Designing a minibinder for a PepSY domain-containing protein

A phenylalanine sits on a loop near the tail of our target, its aromatic ring set between two acidic neighbors. The target is a PepSY domain-containing protein from Flavobacteriaceae, possibly just one domain of it, and the site runs from that tail across several strands and their loops. Every structure and binding effect here comes from computation, and none from a lab measurement.

The target sequence: MKRFDLETFNKHKDTIRNEYNRTLDNGTVIRQRKGREQYIEIIKYKDKYIEDFNSYYKNGTLKISGYFLENDFYTGVWKEYNQEGKLIKETDYDKGFNYTWEDLLKLLKERKVDIKDTDNTTIRKDNGNWRFSYVKGIYIYDVIIDSKTGKVLQDAKNEFDEGS

The starting 92-residue minibinder: MKALVKILRYLEEDLSVSVGSAFEIVNSIDELIDYVKKQIEEYGDDDTYFDVNIVFKGNNKKLEYLQEALKGIKKLSKKDIEELRKELEEVE

Structure prediction before any mutation:
Amino acid sequence: MKRFDLETFNKHKDTIRNEYNRTLDNGTVIRQRKGREQYIEIIKYKDKYIEDFNSYYKNGTLKISGYFLENDFYTGVWKEYNQEGKLIKETDYDKGFNYTWEDLLKLLKERKVDIKDTDNTTIRKDNGNWRFSYVKGIYIYDVIIDSKTGKVLQDAKNEFDEGS
Amino acid sequence: MKALVKILRYLEEDLSVSVGSAFEIVNSIDELIDYVKKQIEEYGDDDTYFDVNIVFKGNNKKLEYLQEALKGIKKLSKKDIEELRKELEEVE
Repeated sequence: MKRFDLETFNKHKDTIRNEYNRTLDNGTVIRQRKGREQYIEIIKYKDKYIEDFNSYYKNGTLKISGYFLENDFYTGVWKEYNQEGKLIKETDYDKGFNYTWEDLLKLLKERKVDIKDTDNTTIRKDNGNWRFSYVKGIYIYDVIIDSKTGKVLQDAKNEFDEGS
Repeated sequence: MKALVKILRYLEEDLSVSVGSAFEIVNSIDELIDYVKKQIEEYGDDDTYFDVNIVFKGNNKKLEYLQEALKGIKKLSKKDIEELRKELEEVE
């Protein structure tokens, strides 16, 4: 059973933000934060975009476990537990997405989309499909990809107006 | 006018982790406000906060004003919209 190490967290946390962030020898970054009703843990692996999300009840027991691209979308299987450690809900966010994140990632790289530019790039699951936007120069691109086949359903290019 | 509107959803006010996003390309202030309203109507609840990021080119003081006014909101009522539109009339 996965538990939050309250003793270590309280010993090392930043008193201003209630955060304990550290980088392991292998490049993995662990971000821990005390929220209002739960503890949050985000694990970012070297050379991967998808991160682990964990939350814990105040007594340190696992509450939620899942995977996401922070600021964009949920992926994989998300699990919710009660305070006794019993699994009470399971959601598969990849259901219906035969064209996977890894498939989409290849397309994003081919189009030279800056996935880390979270202000100008958005990637989401929209009405059962992949949809992403990005900005290059004076253009906004808006692309929809069929989640089952990978077919490009929309490949729009929009130009910013003067003074927009 | 043309802008990219990105909306981030947060579960708790003091958390930095978003739990979802939406975006749309809009061609007017009216379209922008309508889109934000629809997102709040679809996804809003007691625990959800919304940040709106607006990407645009050139000088647009009204969009700059909206960027700040729509940070960390939970709702956008008809009265809120009326007040916002009046405030925008004073922005050059």

Each step makes substitutions in the best design so far and is judged against it.

Step 1. In the presence of A3V, K6E, E24K and F56L, predicted binding appears greatly diminished. Beforehand, the binder's K6 forms a salt bridge with the target's D72, and its E24 forms another with the target's R131. Reversing both charges would set like against like, a plausible cause. The variant has no reliably modelled placement, though, so its contacts cannot confirm this. The starting design stays.

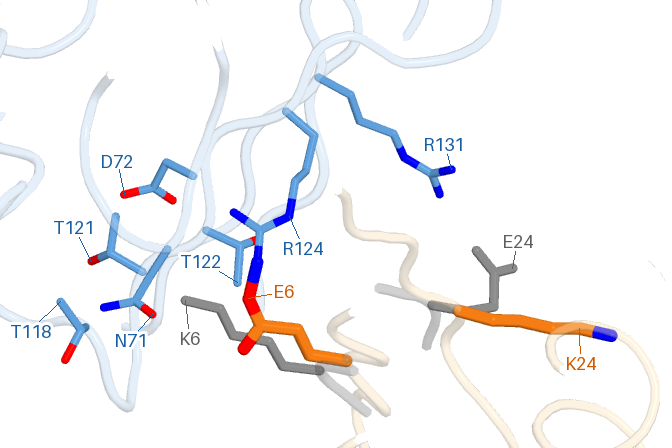
K6E and E24K near the target's D72, T122 and R131, with old side chains in gray, new ones in orange and target residues in blue. Throughout, dashed lines are the polar contacts of just the one model drawn; the text follows the consensus of the predictions, so the two can differ.

Step 2. L8R, S18E, I25P and K57L render the binder much less sticky in the prediction, and again no convincing complex emerges. The binder's I25 normally rests against the target's I140, D142 and N158. Proline lacks a backbone NH and may disrupt the strand there, although the other substitutions could matter as much. We keep the starting design.

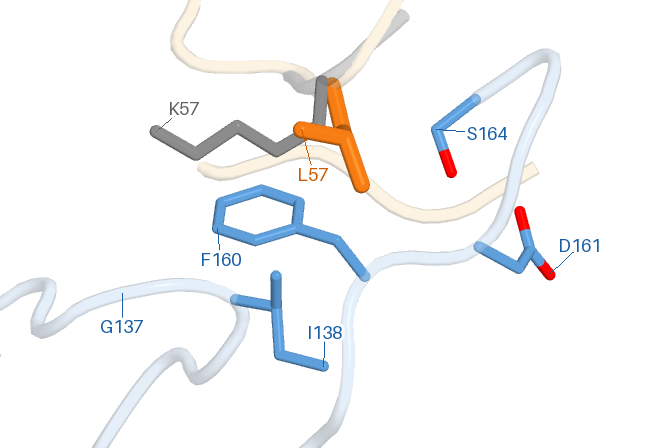
K57L with the target's G137, F160 and S164.

Step 3. A strand and a loop change together, with L8V and K57R, and predicted binding strengthens greatly. The binder's V8 only grazes the target's N71, where leucine sat snugly. Its R57 keeps lysine's contact with the target's F160 and adds a hydrogen bond to the backbone of G137. Arginine's flat, donor-rich tip suits such a spot, but neither substitution is tested alone. Elsewhere, the binder's L11 meets the target's F53, and its Y43 hydrogen-bonds to the target's R124. Both substitutions carry forward.

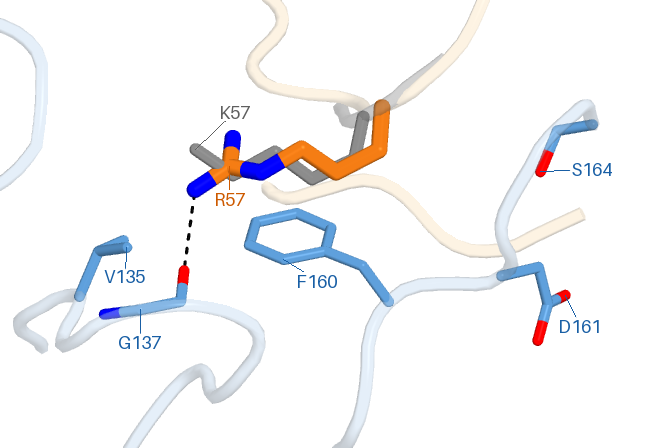
K57R with the target's G137 and F160.

Step 4. With F56Y, predicted binding appears enhanced. Both rings merely brush the target's F160, so local contacts do not explain the gain. Farther away, the binder's S18 picks up a backbone hydrogen bond with the target's N71, hinting at an indirect effect. Y56 joins the best design so far.

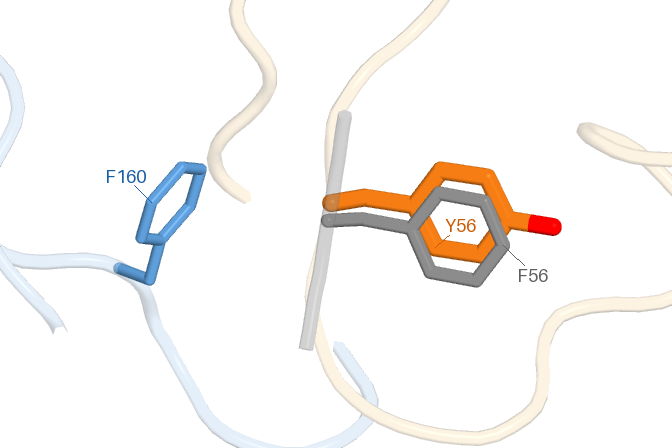
F56Y beside the target's F160.

Step 5. N53T, Y56F, R57N and N60I make the binder far less sticky, as modelled. Binder position 53 loses its hydrogen bond to the backbone of the target's D119, and position 60 loses one to that of S164. The shorter N57 gives up the target's G137 and F160, touching S164 instead. Losing these polar links while undoing step 4 probably accounts for the drop. None is kept.

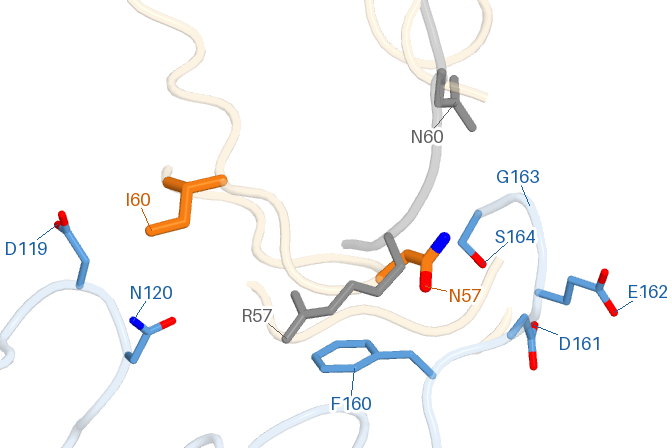
R57N and N60I near the target's D119, F160 and S164.

Step 6. Across the binder's front end, M1H, S16D, S18Q and F23L sharply weaken predicted binding. The binder's F23 spreads over the target's T122, R124, R131, F132, S133 and D142. L23 lies toward N120 and T121, keeping only T122 and S133, and the whole binder shifts. Leucine may be too small to replace the ring. New salt bridges from the binder's D16 to the target's R17 and R33 do not rescue the variant, which is dropped.

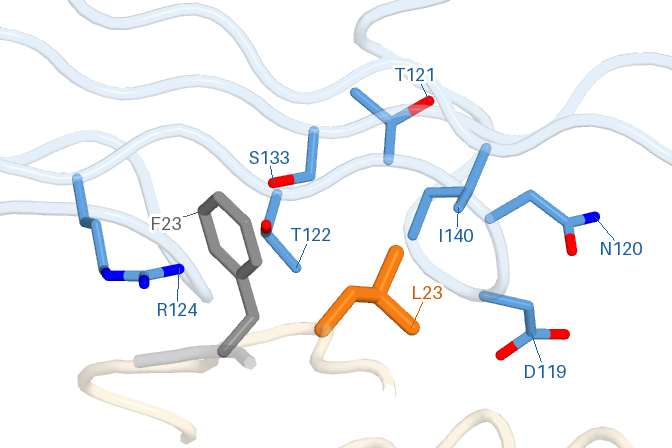
F23L among the target's N120, T122, R124 and S133.

Step 7. In the presence of I7V, S18P, N59D and E68K, computed binding appears stronger. Binder positions 7 and 68 make no lasting target contact, and 59 only skims the target's G163. P18 gives up serine's side-chain hydrogen bonding but keeps the backbone bond with the target's N71 and nestles against E70. The binder's S21 also gains hydrogen bonds with that asparagine. Proline may steady the loop leading into the second strand, though its share of the gain is unknown. All four carry forward.

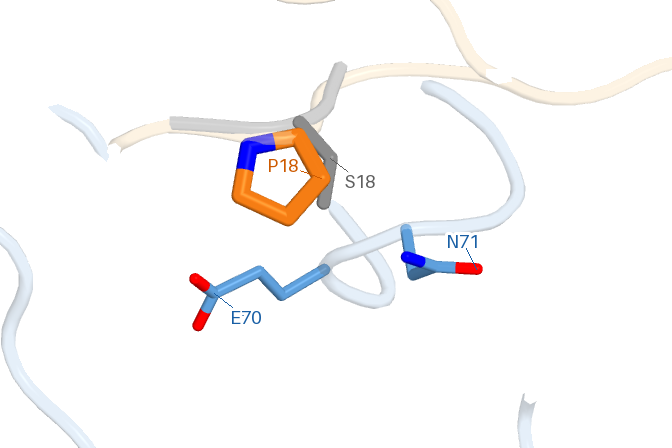
S18P beside the target's E70 and N71.

Step 8. L63I leaves the binder about as sticky as before in the prediction. Leucine, on the binder's second helix, scarcely reaches the target's S164, and isoleucine makes no steady contact. A conservative swap at the fringe seems to matter little, and L63 stays.

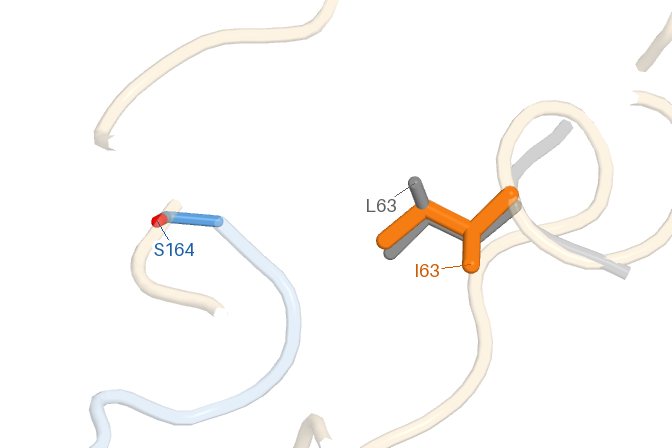
L63I near the target's S164.

Step 9. On the binder's second strand, I25L greatly weakens predicted binding. Both side chains lie against the target's I140 and N158, so these contacts do not explain the size of the loss. Isoleucine branches close to the backbone and favors strands, and leucine may seat this segment differently. Consistent with a knock-on effect, the binder's R57 loses its bond to the target's G137. I25 stays.

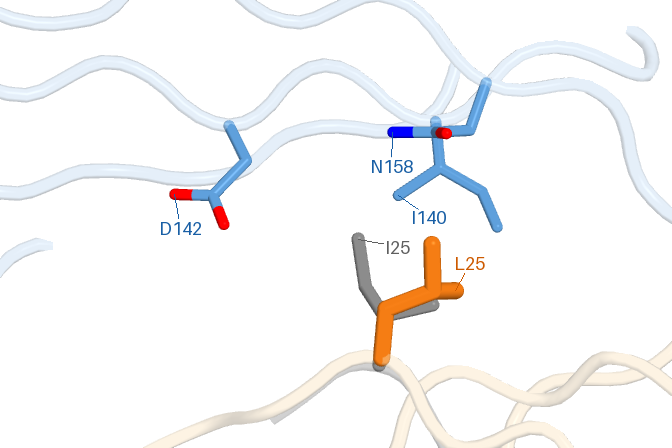
I25L with the target's I140, D142 and N158.

Step 10. With K2W and R57E, modelled binding appears much diminished, and no dependable complex is found. The binder's K2 and R57 both lie against the target's F160, in a tail that also carries the acidic E159, D161 and E162. Removing positive charge and adding a negative one probably suits this region poorly, and tryptophan may crowd it. Both are discarded.

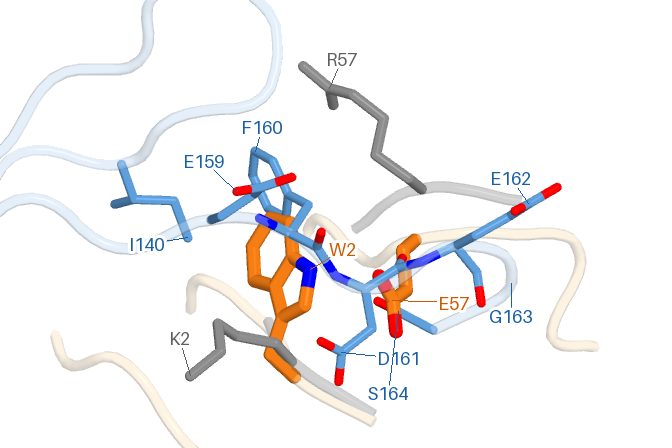
K2W and R57E, laid onto the earlier design's pose, near the target's F160, D161 and E162.

Step 11. K6W and S16V render the binder far less sticky by prediction. The binder's K6 hydrogen-bonds to the target's N71 and T122 and to the backbones of T118 and T121. Tryptophan fits against this patch but retains only the bond to T122. Valine, meanwhile, loses the bonds from the binder's S16 to the target's R31 and R33. Hydrophobic side chains seem a poor trade at these polar spots, and neither is kept.

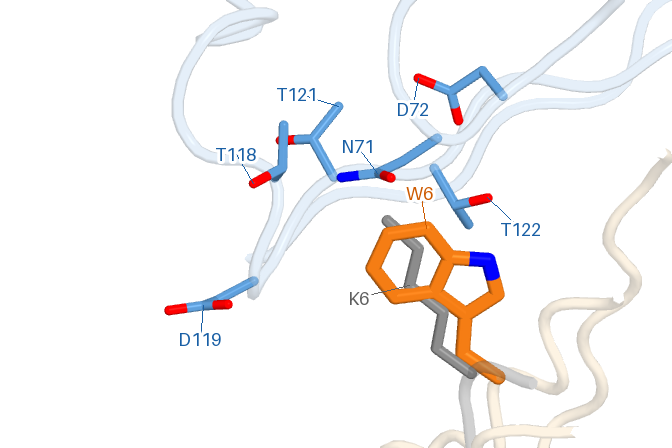
K6W among the target's N71, T118, T121 and T122.

Step 12. At the binder's N-terminus and in a loop, M1V, A3Q, L4E and P18V weaken predicted binding severely. The binder's L4 rests on the target's I140, whereas E4 trades that hydrophobic contact for a hydrogen bond to S133. V18 leaves the target's E70 and N71 for a backbone bond to Y74, and V1 loses methionine's backbone bond to the target's D161. Any of these could contribute. The best design so far is unchanged.

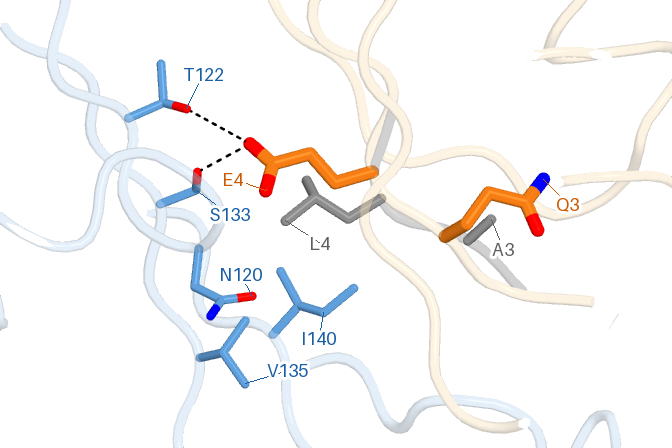
L4E and A3Q near the target's S133, V135 and I140.

Step 13. In the presence of A3R, E12K, F23L and I25A, predicted binding appears diminished. The binder's R3 gains hydrogen bonds to the target's tail, but K12 loses glutamate's hold on the target's G35, R36 and I40, perhaps repelled by the arginine. L23 again sits away from the target's R124 and R131, A25 hardly reaches its I140, and the binder shifts. Shrinking both strand side chains likely loosens the fit. The variant is set aside.

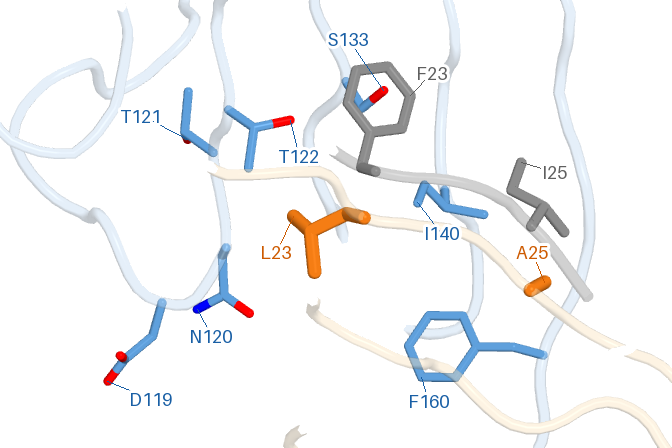
F23L and I25A near the target's T122, S133 and I140.

Step 14. S16Y, P18M, Y43D and V55N make the binder less sticky, as computed. Y16 loses serine's hydrogen bonds to the target's R31 and R33, and D43 loses tyrosine's to the target's R124. N55 swaps contact with the target's F160 for a bond to N120, while M18 holds on to its N71. The lost contacts plausibly outweigh the new ones, and nothing carries forward.

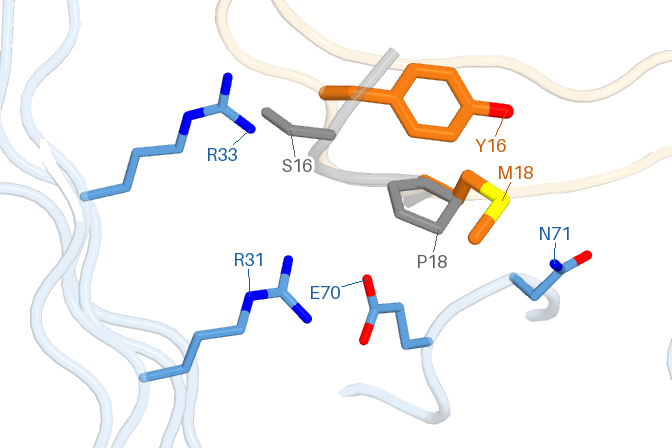
P18M and S16Y with the target's R31, R33, E70 and N71.

Step 15. Mostly on the binder's strands, M1L, L4Y, F23L and I25F greatly weaken predicted binding. The new rings at binder positions 4 and 25 both reach the target's F160 while keeping I140. Yet L23 once more misses the target's R124 and R131, and the binder's K6 loses bonds to the target's N71 and T121. Extra bulk nearby apparently does not compensate, so these are dropped.

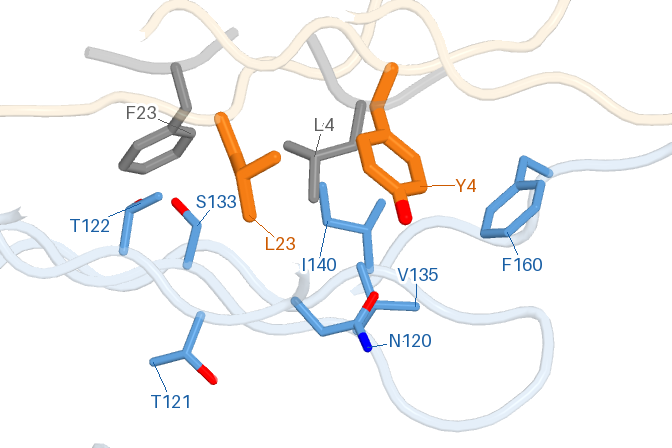
F23L and L4Y with the target's T122, V135, I140 and F160.

Step 16. With S16D and V19Y, predicted binding appears essentially unaffected. The binder's D16 forms a salt bridge with the target's R33, a natural pairing, but loses the backbone bond to R31. Y19 keeps valine's contact with the target's Y74 and gives up F68. Gains and losses may cancel, and the best design so far stands.

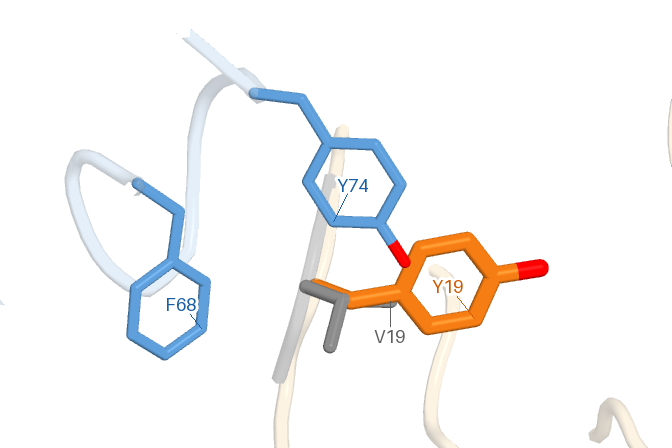
V19Y beside the target's F68 and Y74.

Step 17. G20E, D47R, N53H and L63H render the binder much less sticky in the model. The binder's G20 lies by the target's N71 and D72, where glutamate may add unwelcome bulk and charge, though it does reach Y74. H53 preserves the bond to the target's D119, and binder positions 47 and 63 contribute little contact either way. The cause remains uncertain, and none is kept.

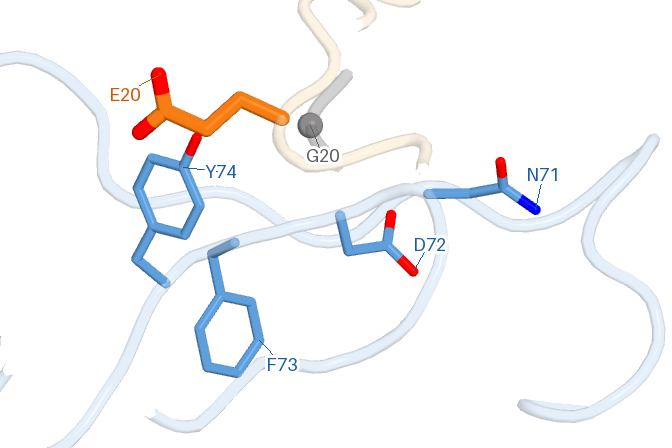
G20E near the target's N71, D72 and Y74.

The overall best is the design from step 7, carrying I7V, L8V, S18P, F56Y, K57R, N59D and E68K. It has a confidently modelled interface and is predicted to bind far better than the start.

Its sequence: MKALVKVVRYLEEDLSVPVGSAFEIVNSIDELIDYVKKQIEEYGDDDTYFDVNIVYRGDNKKLEYLQKALKGIKKLSKKDIEELRKELEEVE

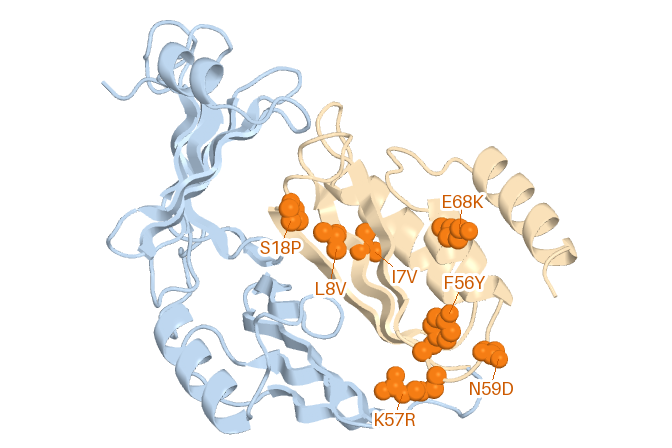
The final complex, with the target in pale blue, the binder in pale orange and side chains that differ from the start as orange spheres.

So what does this target want? The predictions favor a binder strand with phenylalanine at 23, spread over the target's T122, R124 and S133, and isoleucine at 25, against its I140 and N158. Around the target's F160 and acidic tail, they favor lysine at binder position 2, tyrosine at 56 and arginine at 57, with leucine at 4 covering the target's I140.

The favored polar contacts pair the binder's K6 with the target's N71 and T122, E24 with R131, Y43 with R124, and N53 with the D119 backbone. Binder position 16 seems to suit a small polar side chain facing the target's R33, and proline fits at 18.

The predictions argue against reversing the charges at binder positions 6, 12, 24 and 57, shrinking the ring at 23, and replacing hydrogen-bonding side chains with hydrophobic ones. Most of this rests on grouped substitutions. The cleanest evidence is the predicted gain from tyrosine at 56 and the large predicted loss from even leucine at 25.